# Substitutions in a minibinder for a fungal xylanase

The target is endo-1,4-beta-xylanase A from Schizophyllum commune.

Target sequence: SGTPSSTGTDGGYYYSWWTDGAGDATYQNNGGGSYTLTWSGNNGNLVGGKGWNPGAASRSISYSGTYQPNGNSYLSVYGWTRSSLIEYYIVESYGSYDPSSAASHKGSVTCNGATYDILSTWRYNAPSIDGTQTFEQFWSVRNPKKAPGGSISGTVDVQCHFDAWKGLGMNLGSEHNYQIVATEGYQSSGTATITVT

Starting binder: MVKLISSTGDEVEIPEEFADQFPVGIPSPIEVDGKVFALVKKKDGTLAVKYIPNPPPRSYGRLPPEIAEMFKKLIEKEEQ

The predicted pose of the binder on its target:
């Protein structure tokens, strides 16, 4: 059993909780910008977090809390645009799999005093805010990652990343959808309690 | 119809409308029978296929059944 997928508002923040239905994950809104996600076993894919809908082209996002993945997981500023459909990640930390090791390295950027590797990938017939679609993903992956396994905090200037992506020919869509600080798991376990501001 | 080409040069024909979904020159991972392959579209519209033995750990889109059967015929030729 697990928390069914849902979206809404809690404590003045937008939240999105999505699961492919395969796991026993618990997503809990804690009021304000805070949430707790606990997932275990072989849970398929899941993504949950808090932030804003619509997102903004310019926003300084802060987060703090605990992040304890066991296996494949990301902690990211995560969002979507439409017109065109783009899924994007600004990865602050991750578990056992480094997403910057994927194909299509495009460049790098320094934001908030840290260097991020920039990549793009193509998703065929994958889940999206518009159901199953084929679309591009944009990634900034912090190198080095912030250490998982305990307390974690950071601030992300999204415009710094978005401007760098645009300079590399990676153009977000014109219509911002949600923009959240999300914990994602894929066939892994872990727990995270994150407060977004 | 356009060509789907294996690493050994074996070919099958697939609907052009399926191939139109993919960008030229950017590998597009897909899943067939639990295995992941990269499709790379060439400038002439041909889709080259490459098996990925240790793919990134994530879910991958599955081919429509008709395209999957054409794909399997190509893979069977490679195994010979």
């Amino acid at each position: 059993s697990g928390t069914p997928s849902s979206t809404g508002t809690d404590g003045g923040y937008y939240y999105s909780w999505w699961t492919d239905g395969a796991g026993d994950a618990t997503y809990q809104n804690n009021g304000g910008g805070s949430y707790t996600l606990t997932w275990s076993g072989n849970n398929g894919n899941l993504v949950g977090g808090k932030g804003w809908n619509p997102g903004a082209a310019s926003r300084s996002i802060s987060y703090s809390g605990t992040y304890q993945p066991n296996g494949n997981s990301y902690l990211s500023v995560y969002g979507w645009t439409r017109s065109s459909l783009i899924e994007y990640y600004i990865v602050e930390s991750y578990g056992s799999y480094d997403p910057s090791s994927a194909a299509s390295h495009k460049g790098s950027v320094t934001c908030n005093g840290a260097t991020y590797d920039i990549l793009s990938t193509w998703r065929y017939n994958a889940p999206s805010i518009d159901g199953t679609q084929t679309f591009e993903q944009f990634w900034s992956v912090r190198n080095p990652k912030k250490a998982p396994g305990g307390s974690i905090s950071g601030t992300v200037d999204v415009q710094c990343h978005f401007d760098a992506w645009k300079g590399l020919g990676m153009n977000l869509g014109s219509e911002h959808n949600y923009q959240i600080v999300a914990t994602e798991g894929y066939q892994s376990s872990g727990t995270a309690t994150i407060t977004v501001t | 119809m356009v060509k789907l080409i294996s690493s050994t040069g074996d070919e099958v024909e697939i609907p052009e409308e399926f191939a139109d979904q993919f960008p030229v020159g950017i590998p597009s991972p897909i899943e067939v029978d639990g295995k992941v392959f990269a499709l790379v579209k060439k400038k002439d519209g041909t889709l080259a296929v490459k098996y990925i033995p240790n793919p990134p750990p994530r879910s991958y889109g599955r081919l429509p059944p008709e395209i999957a059967e054409m794909f399997k015929k190509l893979i069977e030729k490679e195994e010979q």

All structures and outcomes here are computed rather than measured, with each effect judged by comparing the scores of predicted interfaces.

## Trial 1

Problem: How does the starting binder respond to I30→L/R62→K, in strand 3 and a loop?

Solution: The variant scores above it and becomes the parent. L30 keeps isoleucine's contact with target Y124. K62 makes a backbone hydrogen bond to target N125, which arginine only grazed. Binder Q21 and F22 also engage target W122, although binder G61 loses its bond to target Y124. Neither substitution can be credited alone.

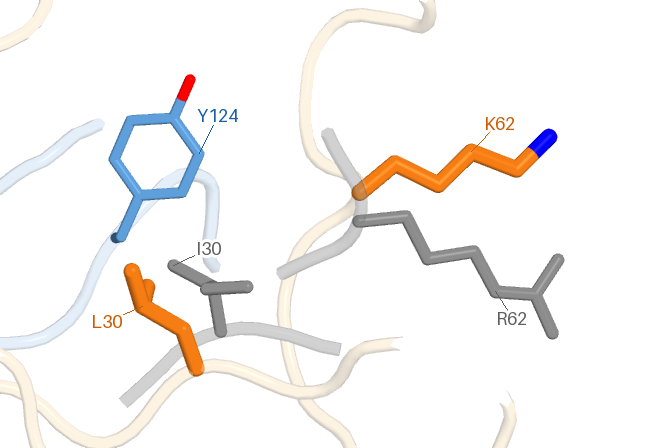
R62→K and I30→L with target Y124, showing old side chains in gray, new ones in orange and target residues in blue. Dashes in these pictures mark polar contacts in a single prediction; the text goes by what most predictions agree on, which may be fewer bonds.

## Trial 2

Problem: What follows from the loop substitutions P57→S/K62→R?

Solution: They are predicted to be very harmful, and the parent stays. P57 lay against target N72, Y97 and Y186, whereas serine meets Y74. R62 gives up the backbone bond to target N125. The binder shifts, and its R58 and S59 lose their backbone bonds to target Y186. Proline's rigidity may help hold this loop in place.

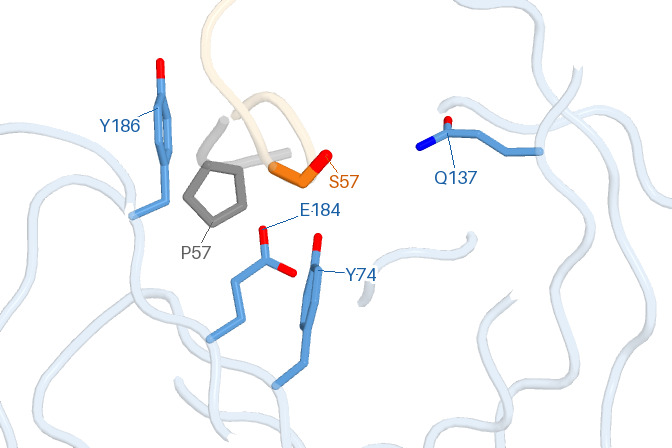
P57→S near target Y74, E184 and Y186, with the old binder overlaid on the new pose.

## Trial 3

Problem: How does Q21→D/F22→V/S28→Q/L30→V, running from helix 1 to strand 3, fare?

Solution: It scores far below the parent and is dropped. D21 trades a backbone bond to target W122 for contact with T134. V22 touches target Y124 but loses W122, while binder positions 28 and 30 keep their partners. The smaller valines probably cover these aromatic rings less well, though the other substitutions may contribute.

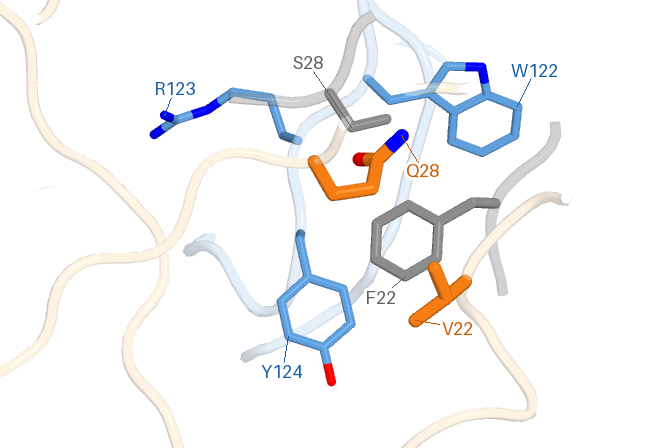
F22→V and S28→Q beside target W122, R123 and Y124.

## Trial 4

Problem: What does F18→W/L63→K, in helix 1 and a loop, do?

Solution: The pair is far inferior by the score and is discarded. Binder F18 and L63 both rested on target Y124, but the variant cannot be placed reliably. A bulkier ring or a new charge may disturb that hydrophobic cluster.

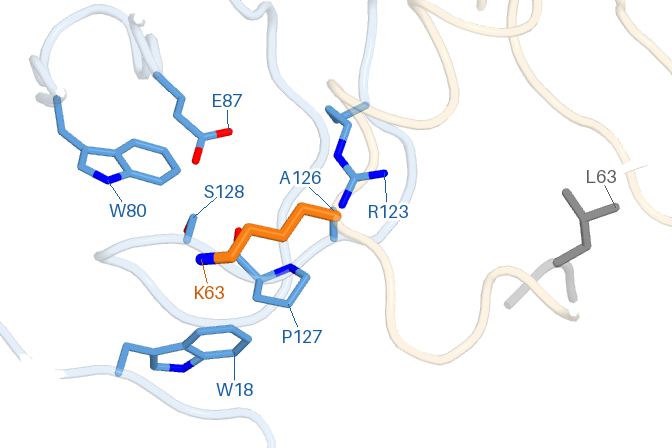
L63→K overlaid on the parent's pose, near target W80, E87, R123 and P127.

## Trial 5

Problem: Where does D10→K/S28→A/R58→K, in strand 2, strand 3 and a loop, stand against the parent?

Solution: It is superior by the score and is carried forward. Binder position 10 has no stable partner, and A28 touches target W122 as serine did. K58, like arginine, sits against the similarly charged target R123 and bonds through its backbone to target Y186. These unchanged contacts do not explain the gain.

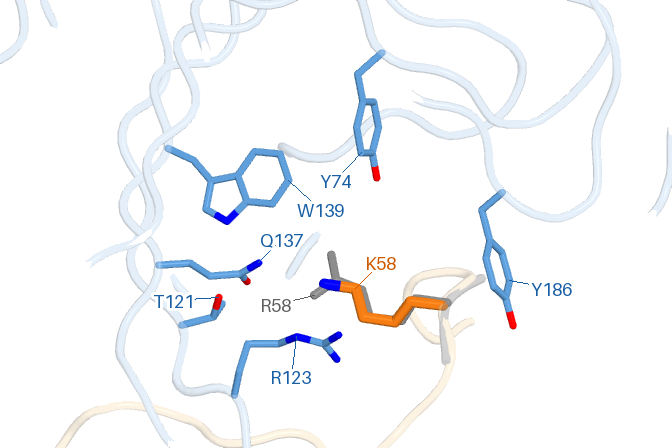
R58→K among target Y74, R123, W139 and Y186.

## Trial 6

Problem: What happens with P29→F/S59→K, in strand 3 and a loop?

Solution: The prediction is strongly deleterious, so the parent remains. P29 skimmed target W122, and the backbone of S59 bonded to target R123 and Y186. The variant has no dependable placement, leaving the cause unclear.

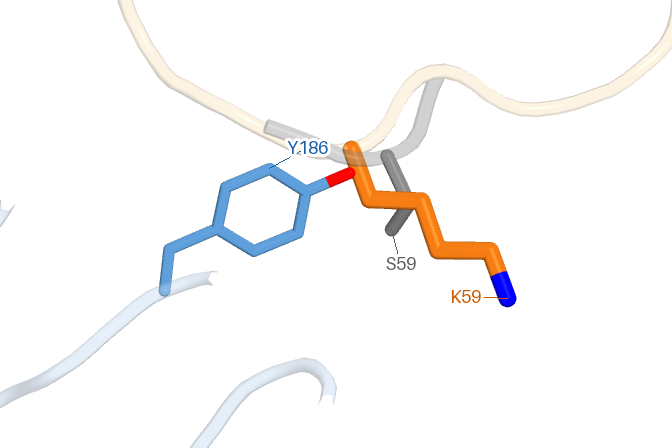
S59→K overlaid on the parent's pose, beside target Y186.

## Trial 7

Problem: How does I14→V/A38→K/S59→K/E79→Q compare with the parent?

Solution: It is predicted to be beneficial, and all four substitutions are kept. Loop residue K59 retains the backbone bond to target R123, lies against Y186 instead of bonding to it, and adds a salt bridge to target D20 and a hydrogen bond to the backbone of N43. Binder positions 14, 38 and 79 make no lasting contact. Lysine's reach and charge plausibly help, but the same substitution appears in trial 6, so its surroundings seem to matter.

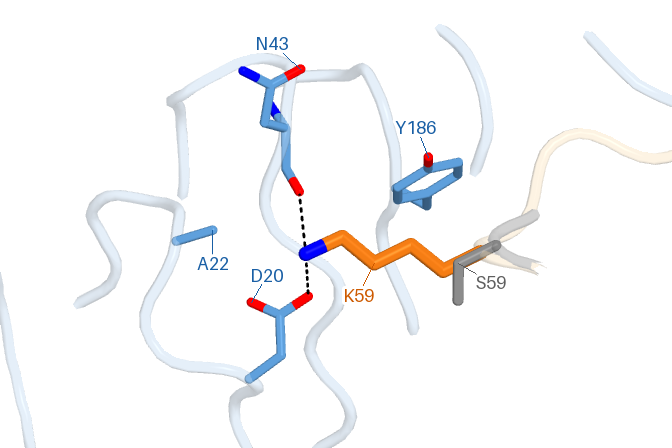
S59→K with target D20, A22, N43 and Y186.

## Trial 8

Problem: What is the effect of the loop substitutions N54→S/Y60→P?

Solution: The variant scores below the parent and is set aside. S54 makes fuller contact with target Y97, while P60, like tyrosine, only brushes the target around R123. Binder P56 moves from target Y97 to Y186 and N72, and binder K58 gains a salt bridge to target E87. This mixed exchange gives no clear reason for the decline.

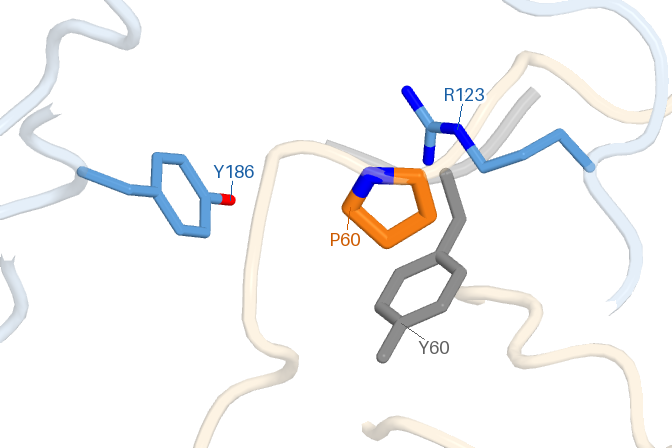
Y60→P near target R123 and Y186.

## Trial 9

Problem: How does the binder take to I52→L/K58→H, both at loop positions?

Solution: The result is far inferior by the score, and neither is kept. Binder position 52 has no steady partner either way. H58 replaces the like-charge pairing with target R123 by a hydrogen bond and adds a backbone bond to target Y186. These contacts look favorable and do not account for the loss.

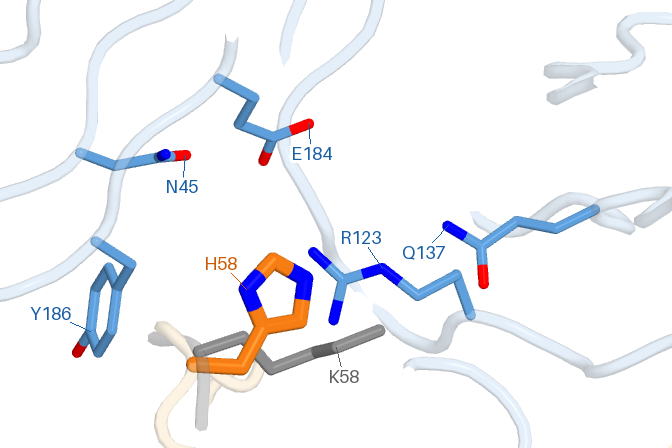
K58→H among target N45, R123, E184 and Y186.

## Trial 10

Problem: What comes of F18→I/N54→T, in helix 1 and a loop?

Solution: It scores far below the parent, which stays. I18 still touches target Y124, and T54 gains packing and a backbone bond with target Y97. Binder K58 reaches target E87, but binder P57 loses its backbone bond to target N72. Phenylalanine may fit Y124 better than either isoleucine or tryptophan, though neither replacement is tested alone.

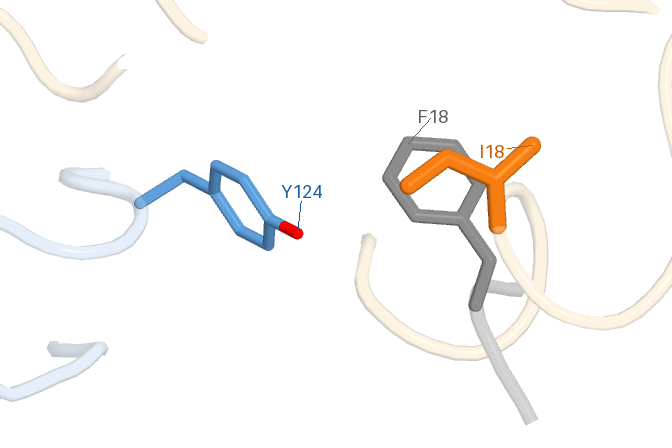
F18→I against target Y124.

## Trial 11

Problem: What if two loop prolines are replaced, as in P56→A/P64→V?

Solution: The change is predicted to be very harmful and is rejected. A56 keeps the contact with target Y97, but V64 leaves target Y124, and binder K59 comes off target Y186. The prolines may brace the loop as well as supply nonpolar surface.

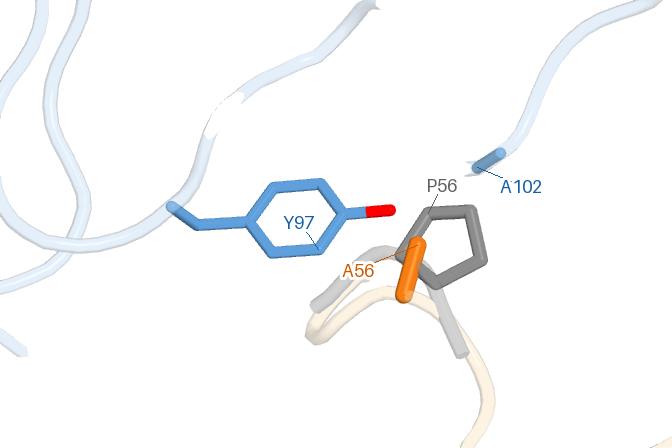
P56→A beside target Y97 and A102.

## Trial 12

Problem: How does P29→F/Y60→P, in strand 3 and a loop, perform?

Solution: It scores above the parent and replaces it. Where proline skimmed target W122, F29 rests on target A102, whose backbone also accepts a hydrogen bond from binder K38. P60 hardly meets the target, but its loop rearranges. Binder P57 switches its backbone bond from target N72 to Y74, and binder K58 now forms salt bridges with target E87 and E184. Each substitution was earlier part of a lower-scoring pair, so a group's outcome need not apply to its members.

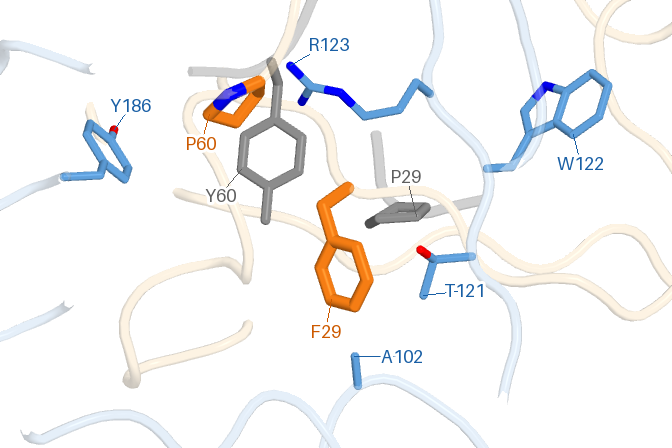
P29→F and Y60→P with target A102, W122, R123 and Y186.

## Trial 13

Problem: What does A28→F/K58→M, in strand 3 and a loop, bring?

Solution: It is predicted to be strongly deleterious and is dropped. Uncharged M58 touches target R123 and Y186 but lacks lysine's salt bridges to E87 and E184 and its hydrogen bond to Y89. F28 adds target T134 to its W122 contact, while the binder shifts and its Q21, F22 and P23 lose their hold on W122. Lost charge, added bulk or both may be responsible.

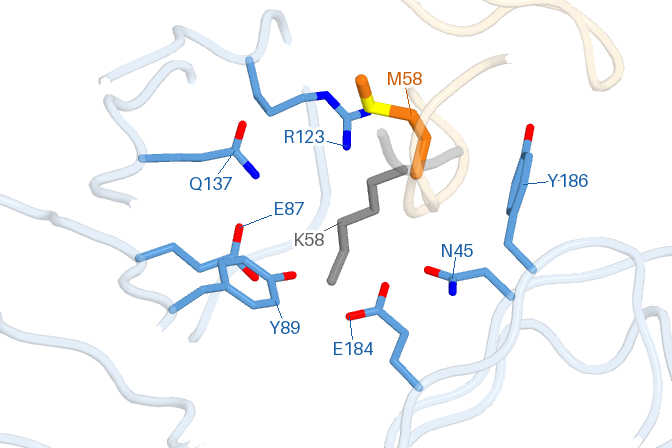
K58→M among target E87, Y89, R123 and E184.

## Trial 14

Problem: Where does F29→I/L30→I/K59→L, in strand 3 and a loop, land?

Solution: It scores far below the parent and is not kept. I29 loses target A102, and I30 loses target Y124. L59 still packs and keeps the backbone bond to target R123, but cannot make lysine's polar links to D20 and N43. Both the strand packing and the lost charge could matter.

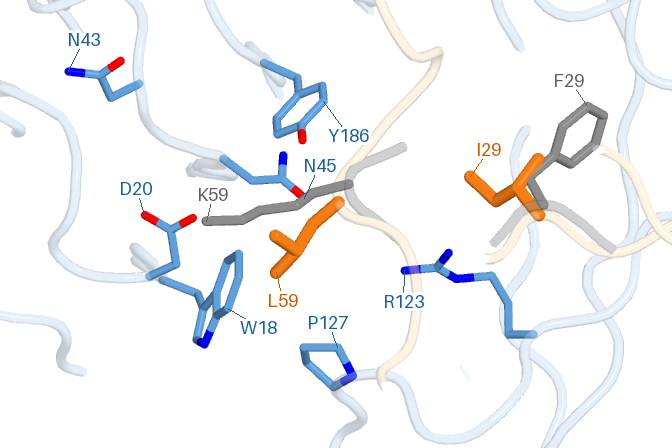
K59→L and F29→I with target D20, N43, R123 and Y186.

## Trial 15

Problem: What results from Q21→W/P27→Y/F29→Y/P60→Q, spread over helix 1, strand 3 and loops?

Solution: By the score it is far inferior, and the parent stands. Binder Q21 and P27 made backbone bonds to target W122, P27 and F29 covered target A103 and A102, and P60 made only glancing contact. No trustworthy pose emerges for the variant. Larger rings may crowd this surface, or losing the prolines may loosen the loops.

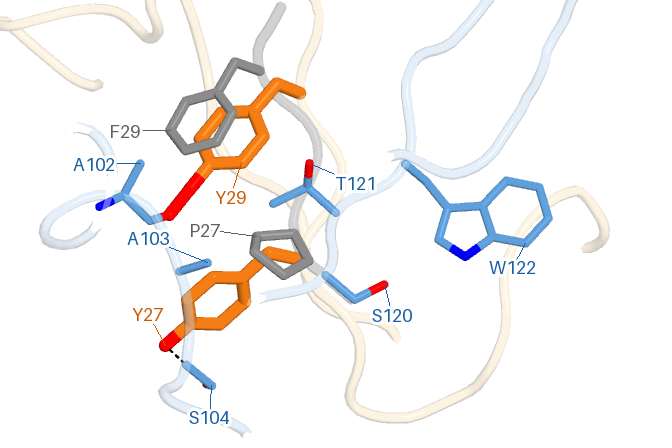
P27→Y and F29→Y overlaid on the parent's pose, near target A102, A103 and W122.

## Trial 16

Problem: How do the neighboring loop substitutions P57→A/K58→I fare?

Solution: They are predicted to be very harmful, leaving the parent in place. A57 keeps the backbone bond to target Y74 but trades packing on Y97 and W139 for N72, S73 and Y74. I58 lies against target Y74, Y89 and W139, without the salt bridges to E87 and E184. As with methionine, nonpolar contact seems a poor substitute for charge here.

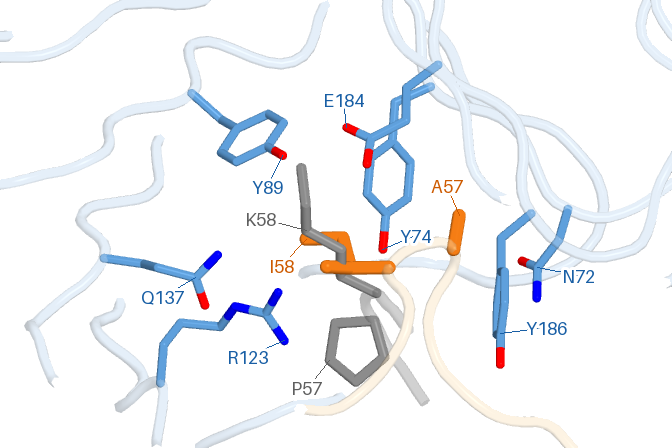
K58→I and P57→A among target N72, Y74, Y89 and E184.

## What the predictions favor

The best design comes from trial 12 and also carries the substitutions of trials 1, 5 and 7. It scores far above the start, with a confidently predicted interface.

Final binder: MVKLISSTGKEVEVPEEFADQFPVGIPAFLEVDGKVFKLVKKKDGTLAVKYIPNPPPKKPGKLPPEIAEMFKKLIEKEQQ

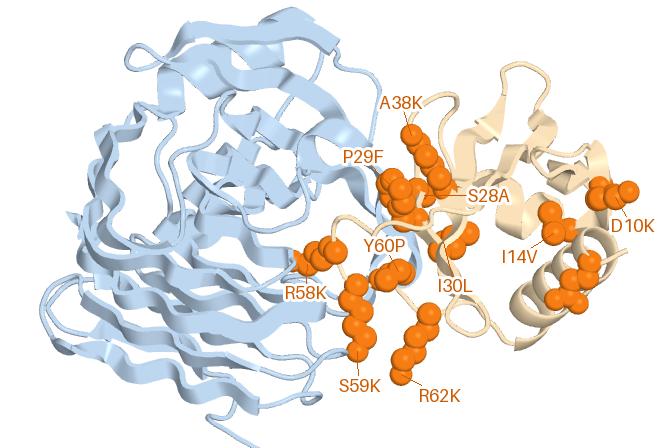
The final complex, with the target in pale blue, the binder in pale orange and side chains that differ from the start as orange spheres.

The predictions favor a fitted hydrophobic cover over target W122 and Y124. The binder supplies phenylalanines at 18 and 22, leucines at 30 and 63, and a small alanine at 28, with backbone bonds from Q21, P27 and K62 to target W122 or N125. Binder F29 and K38 extend the interface to target A102.

In the binder's loop, they favor lysine at 58, facing target E87 and E184, and at 59, facing target D20 and N43. Prolines at binder positions 56, 57 and 64 meet target aromatic rings and probably stiffen this loop.

Because substitutions come in groups, each preference is an inference. Taken together, the predictions advise against making either loop lysine nonpolar, replacing those prolines, or shrinking, enlarging or charging the side chains that cover target W122 and Y124.